A nanobody against a PsiF repeat-containing protein

Our target is a PsiF repeat-containing protein, possibly a single domain of it. The site is a mostly helical surface, rich in charged side chains, with some hydrophobic residues and a short acidic loop. The binder is a 120-residue nanobody. All structures and binding outcomes here are computed from models of the complex, not measured.

Target sequence: MNKRPPLSLIAAFFVAGLAVSPGHAQAPVPCEDMLKDLRAKMTTAKLSDADKAKVQALEAKGVERCNADDDKRANEFFTQALKVLGN

Starting nanobody: EVQLVESGGGLVQAGGSLRLSCAASGFTSPIYYLDWYRQAPGKQRVVVASIDSGGEPSYSNSVKGRFTISRDNAKNTVYLQMNSLKPEDTAVYYCAALLLTAGLIVPEYWGQGTQVTVSS

The two are predicted to dock like this:
């Protein structure tokens, strides 16, 4: 129940990859965590149709990068989507 | 008129090298990212390399250490140097330009694709 820090379990999941000798650059923040946060905020957001389309397009680009294990680029897109949500 | 023109594809033996080029012309705004995607037979199109306006590259895990993306800002051209090629690199490779549109980064332009075939 107690997760510390809040991303430690996902970092530990990917730390099993890291701690078990991934041996190369790993994402500083797992893109799956940012995607989960984005999707959770979208379920409660009240957006215009235009803003919803913008968020969806940015999410799609981030997922492409996340699936390519390019977490840095994925998170750049997810961050832009989160900014649309906060406007 | 806005164009992305790809070149450099072909047939190569495994372990060999190819250099792809993508020449961008007709753009009135700075290109934010230039990307290479590929689509292997029977598979979805996936991004493999990206370079931003400052020259910072990023790569999918499948090509890190083998492929190098670079750009020549004077020619507005992006290159993909593909070394240590493997049969699984066989695909149509596409160039895409990502622009800022209404404050968002979205792809607006795609090249026609160039075939890369790696024989064993």
């Amino acid at each position: 129940m107690n997760k510390r820090p809040p991303l430690s379990l996902i970092a530990a999941f990917f730390v099993a990859g890291l701690a078990v000798s991934p041996g190369h650059a790993q994402a500083p923040v797992p893109c799956e965590d940012m995607l989960k946060d984005l999707r959770a905020k979208m379920t409660t957001a009240k957006l215009s149709d235009a803003d919803k389309a913008k968020v969806q397009a940015l999410e799609a680009k981030g997922v492409e990068r996340c699936n390519a294990d390019d977490d840095k680029r994925a998170n750049e897109f997810f961050t832009q989507a989160l900014k649309v949500l906060g406007n | 008129e806005v164009q992305l023109v790809e070149s450099g594809g072909g047939l190569v033996q495994a372990g060999g090298s190819l250099r792809l080029s993508c020449a961008a012309s007709g753009f009135t705004s700075p290109i934010y990212y230039l990307d290479w995607y590929r689509q292997a037979p029977g598979k979805q199109r996936v991004v493999v390399a990206s370079i931003d306006s400052g020259g910072e590259p990023s790569y999918s895990n499948s090509v890190k250490g083998r492929f190098t993306i670079s750009r020549d800002n004077a020619k507005n051209t992006v290159y993909l140097q593909m070394n240590s090629l493997k049969p699984e690199d066989t695909a149509v490779y596409y160039c895409a330009a990502l622009l800022l549109t209404a404050g968002l980064i979205v792809p607006e332009y795609w090249g026609q694709g160039t075939q890369v075939t790696v024989s064993s």

Numbering is sequential along each chain and follows no antibody scheme. At the start, the nanobody's D35 and D52 form salt bridges with target R65 and R73 respectively, while its Y33, L98 and I105 rest against target F77. Each mutant is made from, and compared with, the best design so far, which we call the parent sequence.

Is L100I bad news for binding? No, it is predicted to be neither good nor bad. Neither leucine nor its isomer makes a lasting contact with the target from this CDR3 position, so the change of shape probably has little to act on. The parent sequence stays.

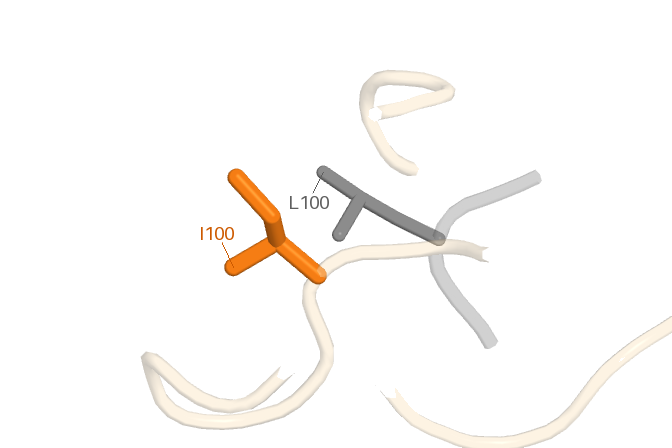
L100I, with no target residue near enough to draw; in close-ups the old side chain is gray, the new one orange and target residues blue. Throughout, dashed lines are the polar contacts of just the one model drawn; the text counts only contacts that most of the models share.

Would you expect E56F and I105T together to help the nanobody engage the target? No, predicted engagement is about the same. In CDR2, position 56 keeps its backbone hydrogen bond to target R73 despite trading an acid for an aromatic ring. In CDR3, threonine gives up the contacts that I105 makes with target F77 and Q80. The pair is not carried forward.

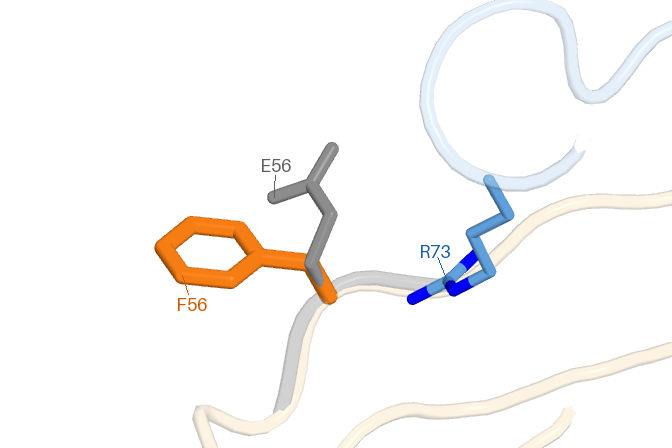
E56F beside target R73, with the old binder laid onto the new pose.

Should Y59F go into an affinity-maturation round? It is optional, since modelled binding seems unaffected. This CDR2 tyrosine only grazes target D70, and phenylalanine only grazes target A68, which suggests that the hydroxyl contributes little. We keep tyrosine.

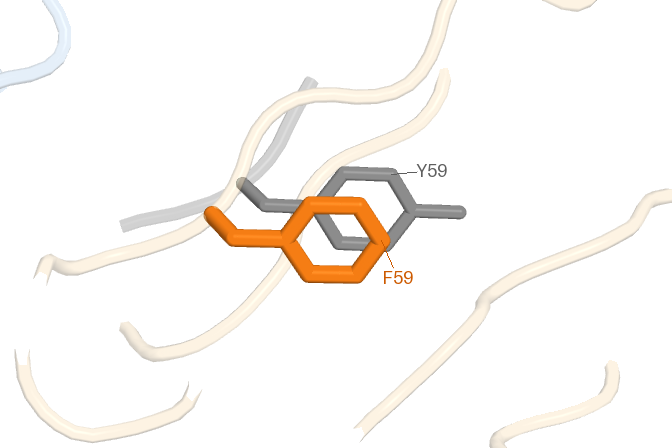
Y59F, with no target residue close enough to show.

What is the expected effect of I105T alone? It is expected to enhance binding. The smaller, more polar threonine leaves target F77 and Q80 and just brushes target K54 and L58. Meanwhile, the nanobody's L98 gains a contact with target K61, and its L104 with target V84, so the benefit may come from CDR3 settling differently. By comparison, E56F seems to offset this benefit in the earlier pair. I105T enters the parent sequence.

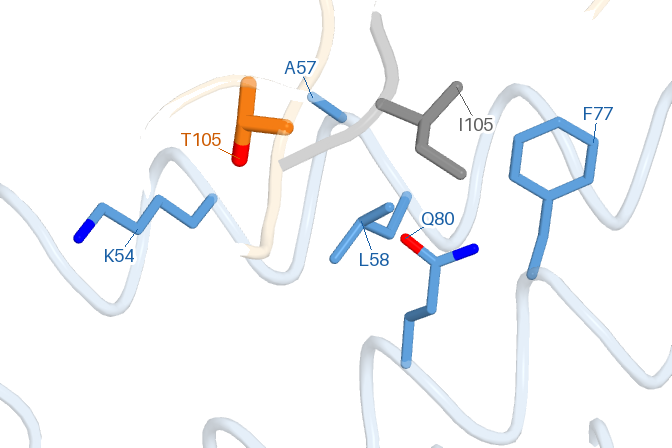
I105T among target K54, A57, L58, F77 and Q80.

Can you predict what P57I does to complex formation? Complex formation is predicted to be disfavoured. This CDR2 proline makes only glancing contact with target R73, yet the mutant cannot be placed reliably on the target. The contacts do not explain that, though proline's rigidity may support its neighbours. Proline stays.

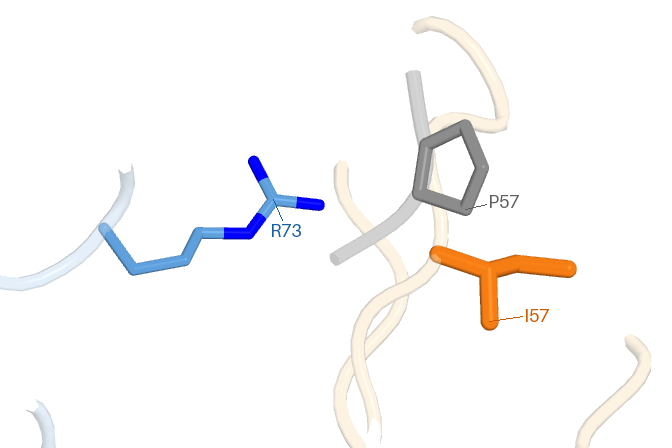
P57I next to target R73.

Is S58E bad news for binding? Yes, the prediction is very bad news. S58 in CDR2 hydrogen-bonds to target D70 and R73 and lies against that arginine. With glutamate, no dependable binding arrangement emerges. A longer side chain probably fits poorly here, and its charge may also repel target D70. We keep serine.

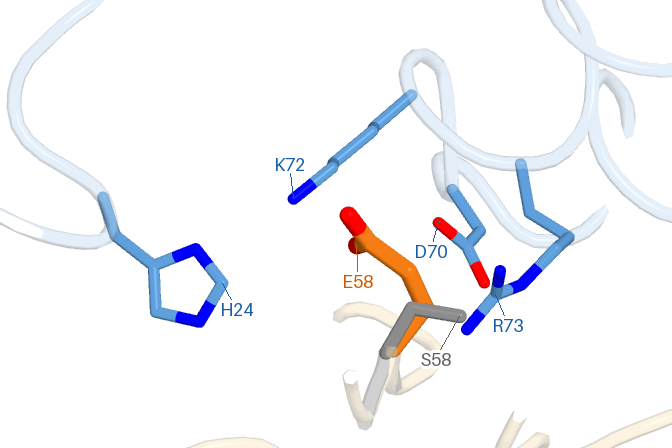
S58E laid onto the earlier pose, near target D70, K72 and R73.

Would you expect Y33E with S58D to help engagement? No, the pair is predicted to hinder it, and the mutant's position on the target is uncertain. Y33 in CDR1 rests against target R73 and F77 and hydrogen-bonds to target E76. The edits remove that ring and the S58 hydroxyl, and would put acids near target E76 and D70. Either could be responsible, and neither is kept.

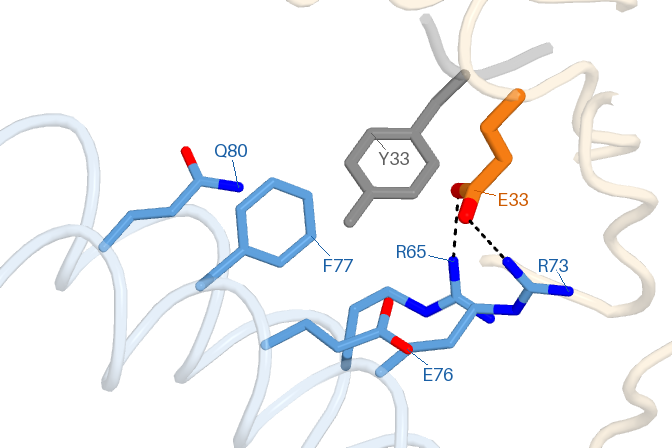
Y33E with target R65, R73, E76, F77 and Q80.

Should S58K and L104E go into affinity maturation? No, together they severely undermine predicted binding and leave no convincing complex. In the parent sequence, L104 of CDR3 lies against target Q80 and V84, and glutamate would be a poor partner for that valine. Lysine at binder position 58 would bring a long, positive side chain near target R73. We cannot divide the blame.

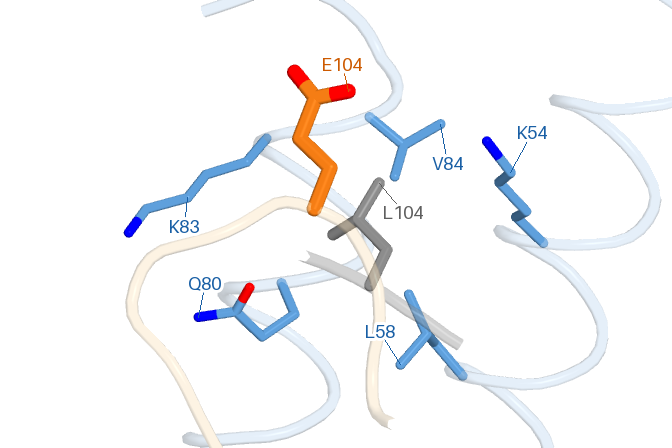
L104E with target K54, L58, Q80, K83 and V84.

What should S50Q do to binding? It is expected to diminish binding greatly. S50 in CDR2 hydrogen-bonds to target R73, and the mutant has no well-defined place on the target. Glutamine can make hydrogen bonds too, so its extra length is the likelier problem. Serine remains.

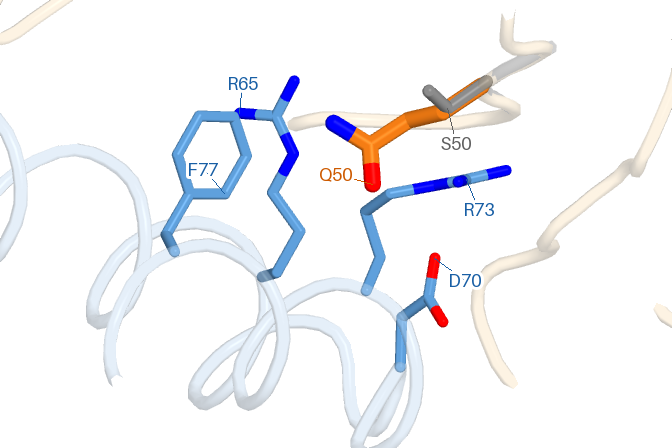
S50Q laid onto the earlier pose, with target R65, D70, R73 and F77.

How do you think Y33N with L104I affects complex formation? It is predicted to be disfavoured, with no trustworthy model of the bound mutant. Asparagine is probably too short to replace the Y33 ring against target R73 and F77, while isoleucine changes the shape offered to target Q80 and V84. Their effects are not separated, and both are dropped.

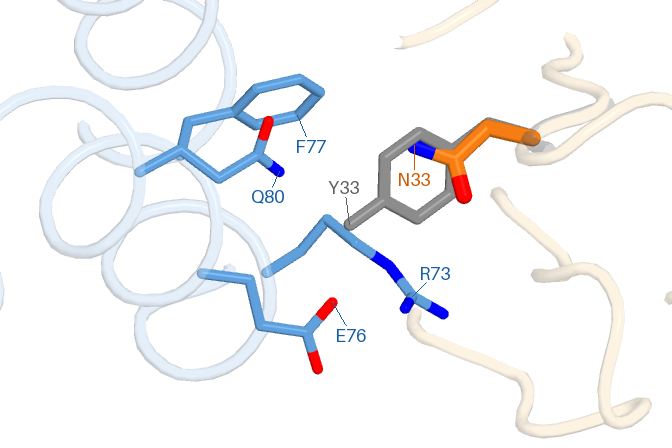
Y33N laid onto the earlier pose, near target R73, E76, F77 and Q80.

Would you call D35W bad news for binding? Yes, it is predicted to be very damaging. The edit removes the CDR1 carboxylate that pairs with target R65, and the mutant finds no clear way to sit. A bulky, neutral ring cannot replace a salt bridge and may crowd the site. Aspartate stays.

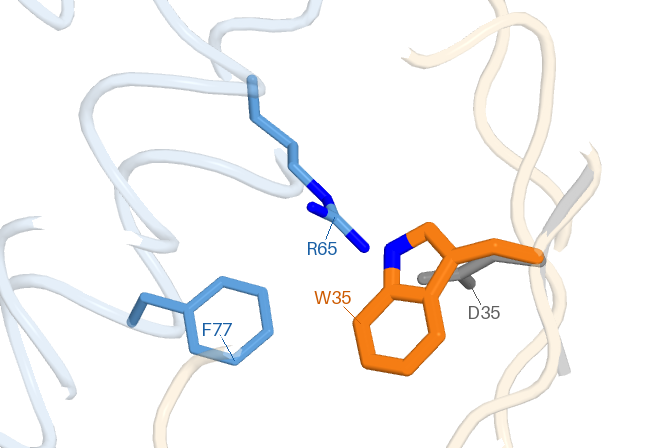
D35W laid onto the earlier pose, beside target R65 and F77.

Would you expect Y33W to help the nanobody engage? No, it is predicted to hinder engagement, and the bound geometry becomes doubtful. Tryptophan is larger than tyrosine and lacks the hydroxyl that can reach target E76. Being aromatic is apparently not enough beside target R73 and F77, so we keep Y33.

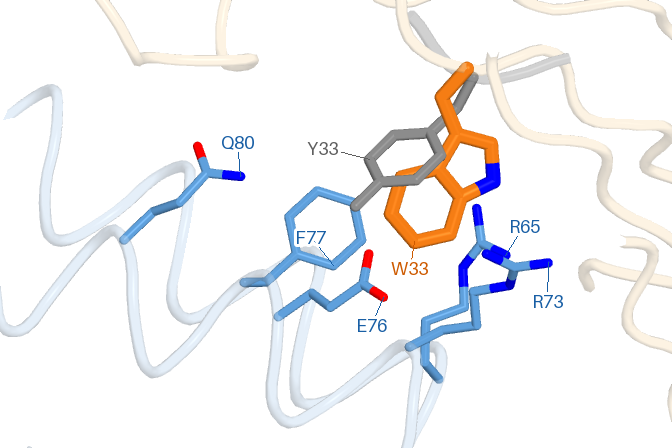
Y33W among target R65, R73, E76, F77 and Q80.

Does P107S belong in an affinity-maturation round? Yes, it boosts predicted binding greatly. Neither proline nor serine holds a steady contact with the target here, but other CDR3 residues gain some. The nanobody's G103 makes a backbone hydrogen bond to target K54, its L104 meets target K83, and its V106 meets target A57. Removing proline's backbone constraint plausibly lets the loop lie closer to the helices. P107S joins I105T in the parent sequence.

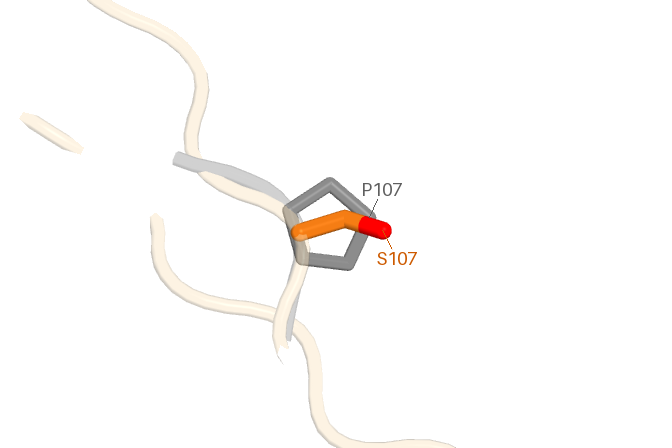
P107S, with no target residue within drawing distance.

What effect do you expect from E56Q with P57R? The pair is expected to diminish binding. In the current parent sequence, E56 forms a salt bridge with target K72. Glutamine loses it but keeps the backbone hydrogen bond to target R73. Arginine, like the proline it replaces, only skims target R73, and the nanobody's L104 gains a contact with target Q80. The lost charge pair, the lost proline or both may account for the decline. Neither edit is kept.

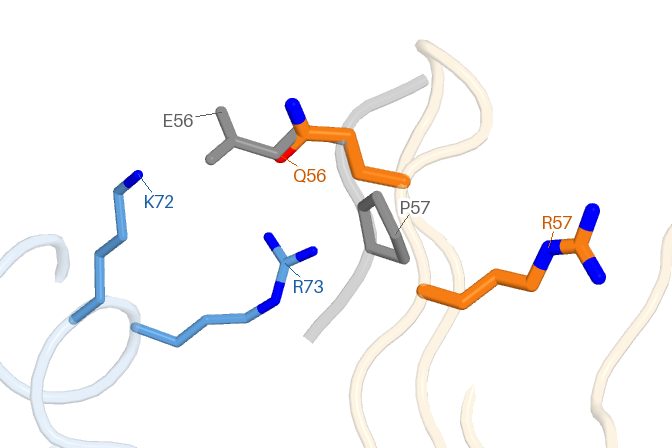
E56Q and P57R beside target K72 and R73.

What is your prediction for complex formation with D35Y and S58N? It is predicted to be strongly disfavoured, and the mutant cannot be positioned with any assurance. Tyrosine removes the charge that pairs with target R65, while asparagine enlarges the side chain bonded to target D70 and R73. Both positions have already proved sensitive in the models, so either edit may contribute. The parent sequence stands.

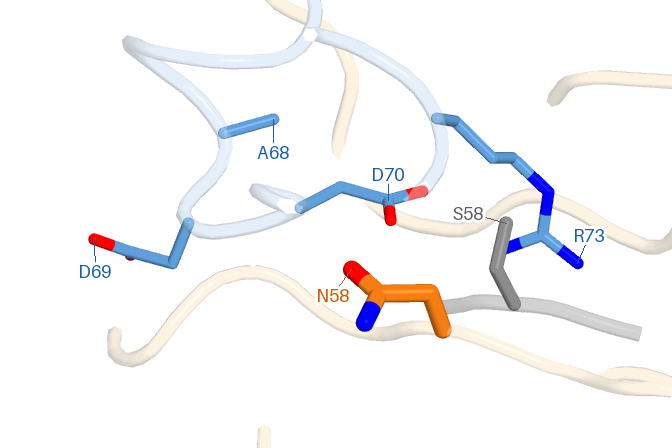
S58N with target A68, D69, D70 and R73.

Are Y32D and L100I together bad news for binding? No, they are predicted to be good news. In CDR1, aspartate loses the hydrogen bond from Y32 to target Q80. In CDR3, L100 by now rests against target Q80, whereas isoleucine lightly touches target L58, F77 and Q80. The nanobody's D52 also comes near the like charge of target E76. These contacts do not explain the gain, and because the neutral result for L100I comes from a different parent sequence, we cannot credit Y32D alone. Both edits are carried forward.

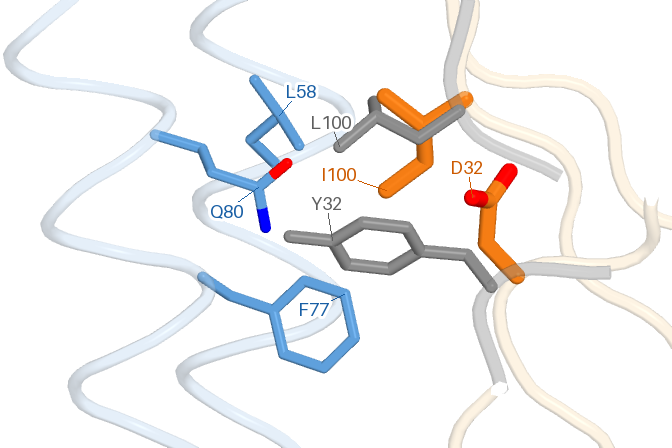
L100I and Y32D with target L58, F77 and Q80.

Would you expect I51Q with G103E to help engagement? No, modelled engagement seems unaffected. Position 51 in CDR2 stays at the fringe of target R73, and position 103 in CDR3 keeps its backbone hydrogen bond to target K54, with no salt bridge from the new glutamate. We leave both out.

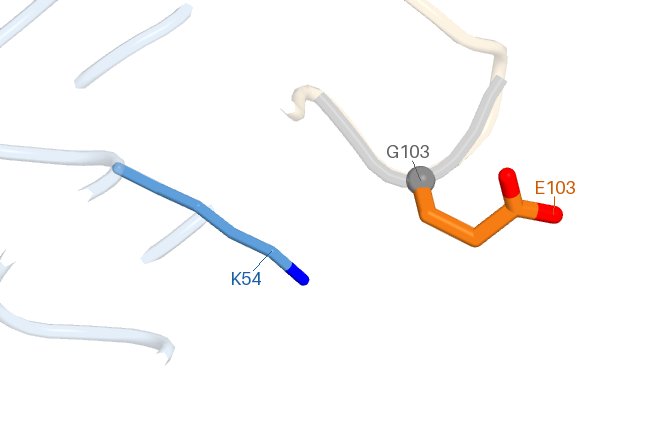
G103E beside target K54.

Should Y33F and S50R go into affinity maturation? No, they sharply undermine predicted binding, and no reliable complex results. Phenylalanine keeps the ring but lacks the hydroxyl for target E76. S50 now sits in light contact with target R65 and R73, where a third arginine would probably bring crowding and repulsion. Neither edit is isolated here, and neither is kept.

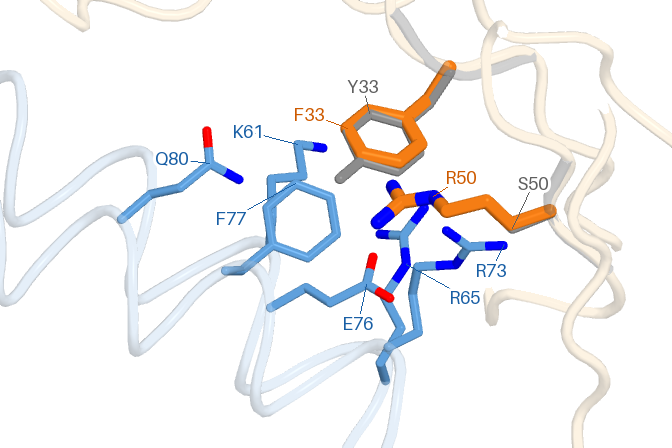
Y33F and S50R laid onto the earlier pose, near target R65, R73, E76 and F77.

Briefly, what is the expected effect of L98W? It is expected to diminish binding greatly. Tryptophan keeps this CDR3 leucine's contacts with target K61 and F77 and adds target L58, while the nanobody's V106 gains target K54. However, its Y33 switches hydrogen-bond partner from target E76 to Q80, its G103 loses the backbone bond to target K54, and its L104 leaves target V84. The larger ring seems to gain contact by displacing other parts of the interface. Leucine stays.

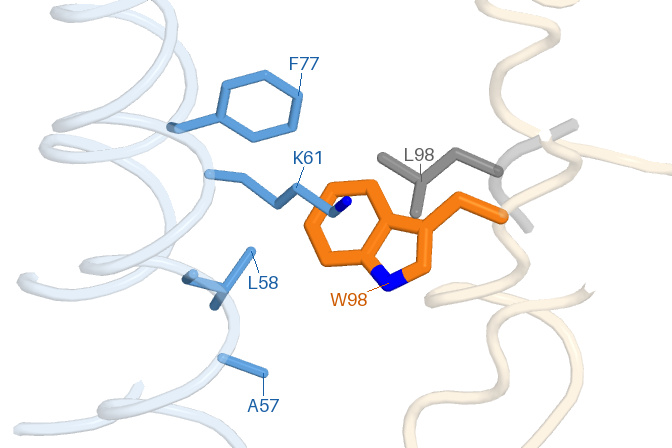
L98W among target A57, L58, K61 and F77.

The best design overall carries Y32D, L100I, I105T and P107S. Its interface is modelled with confidence, and its predicted binding is far better than that of the starting nanobody.

Final sequence: EVQLVESGGGLVQAGGSLRLSCAASGFTSPIDYLDWYRQAPGKQRVVVASIDSGGEPSYSNSVKGRFTISRDNAKNTVYLQMNSLKPEDTAVYYCAALLITAGLTVSEYWGQGTQVTVSS

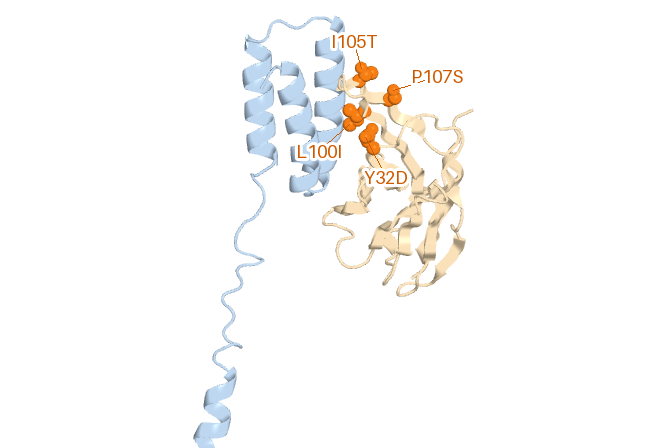
The whole final complex, with the target pale blue, the binder pale orange and side chains that differ from the start as orange spheres.

So what does this target want from a binder? The predictions favour acids facing its basic residues: binder D35, D52, E56 and E108 pair with target R65, R73, K72 and K61 respectively. Around target R73, they favour tyrosine at binder position 33, small serines at 50 and 58, and proline at 57. The framework's Y37, V47, S60 and N61 meet target E64, R65, A68 and D69, although they, like D52 and E108, are untested here.

In CDR3, the predictions favour leucine at 98 against target K61 and F77, with threonine at 105 and serine at 107. Those two seem to act indirectly, letting binder G103 reach target K54, L104 cover target Q80 and V84, and V106 lie against target A57 and L58. Binder D32 and I100 are favoured as a pair. The models advise against larger side chains at binder positions 50, 58 and 98, against replacing Y33 even with tryptophan, and against trading the D35 salt bridge for an aromatic ring.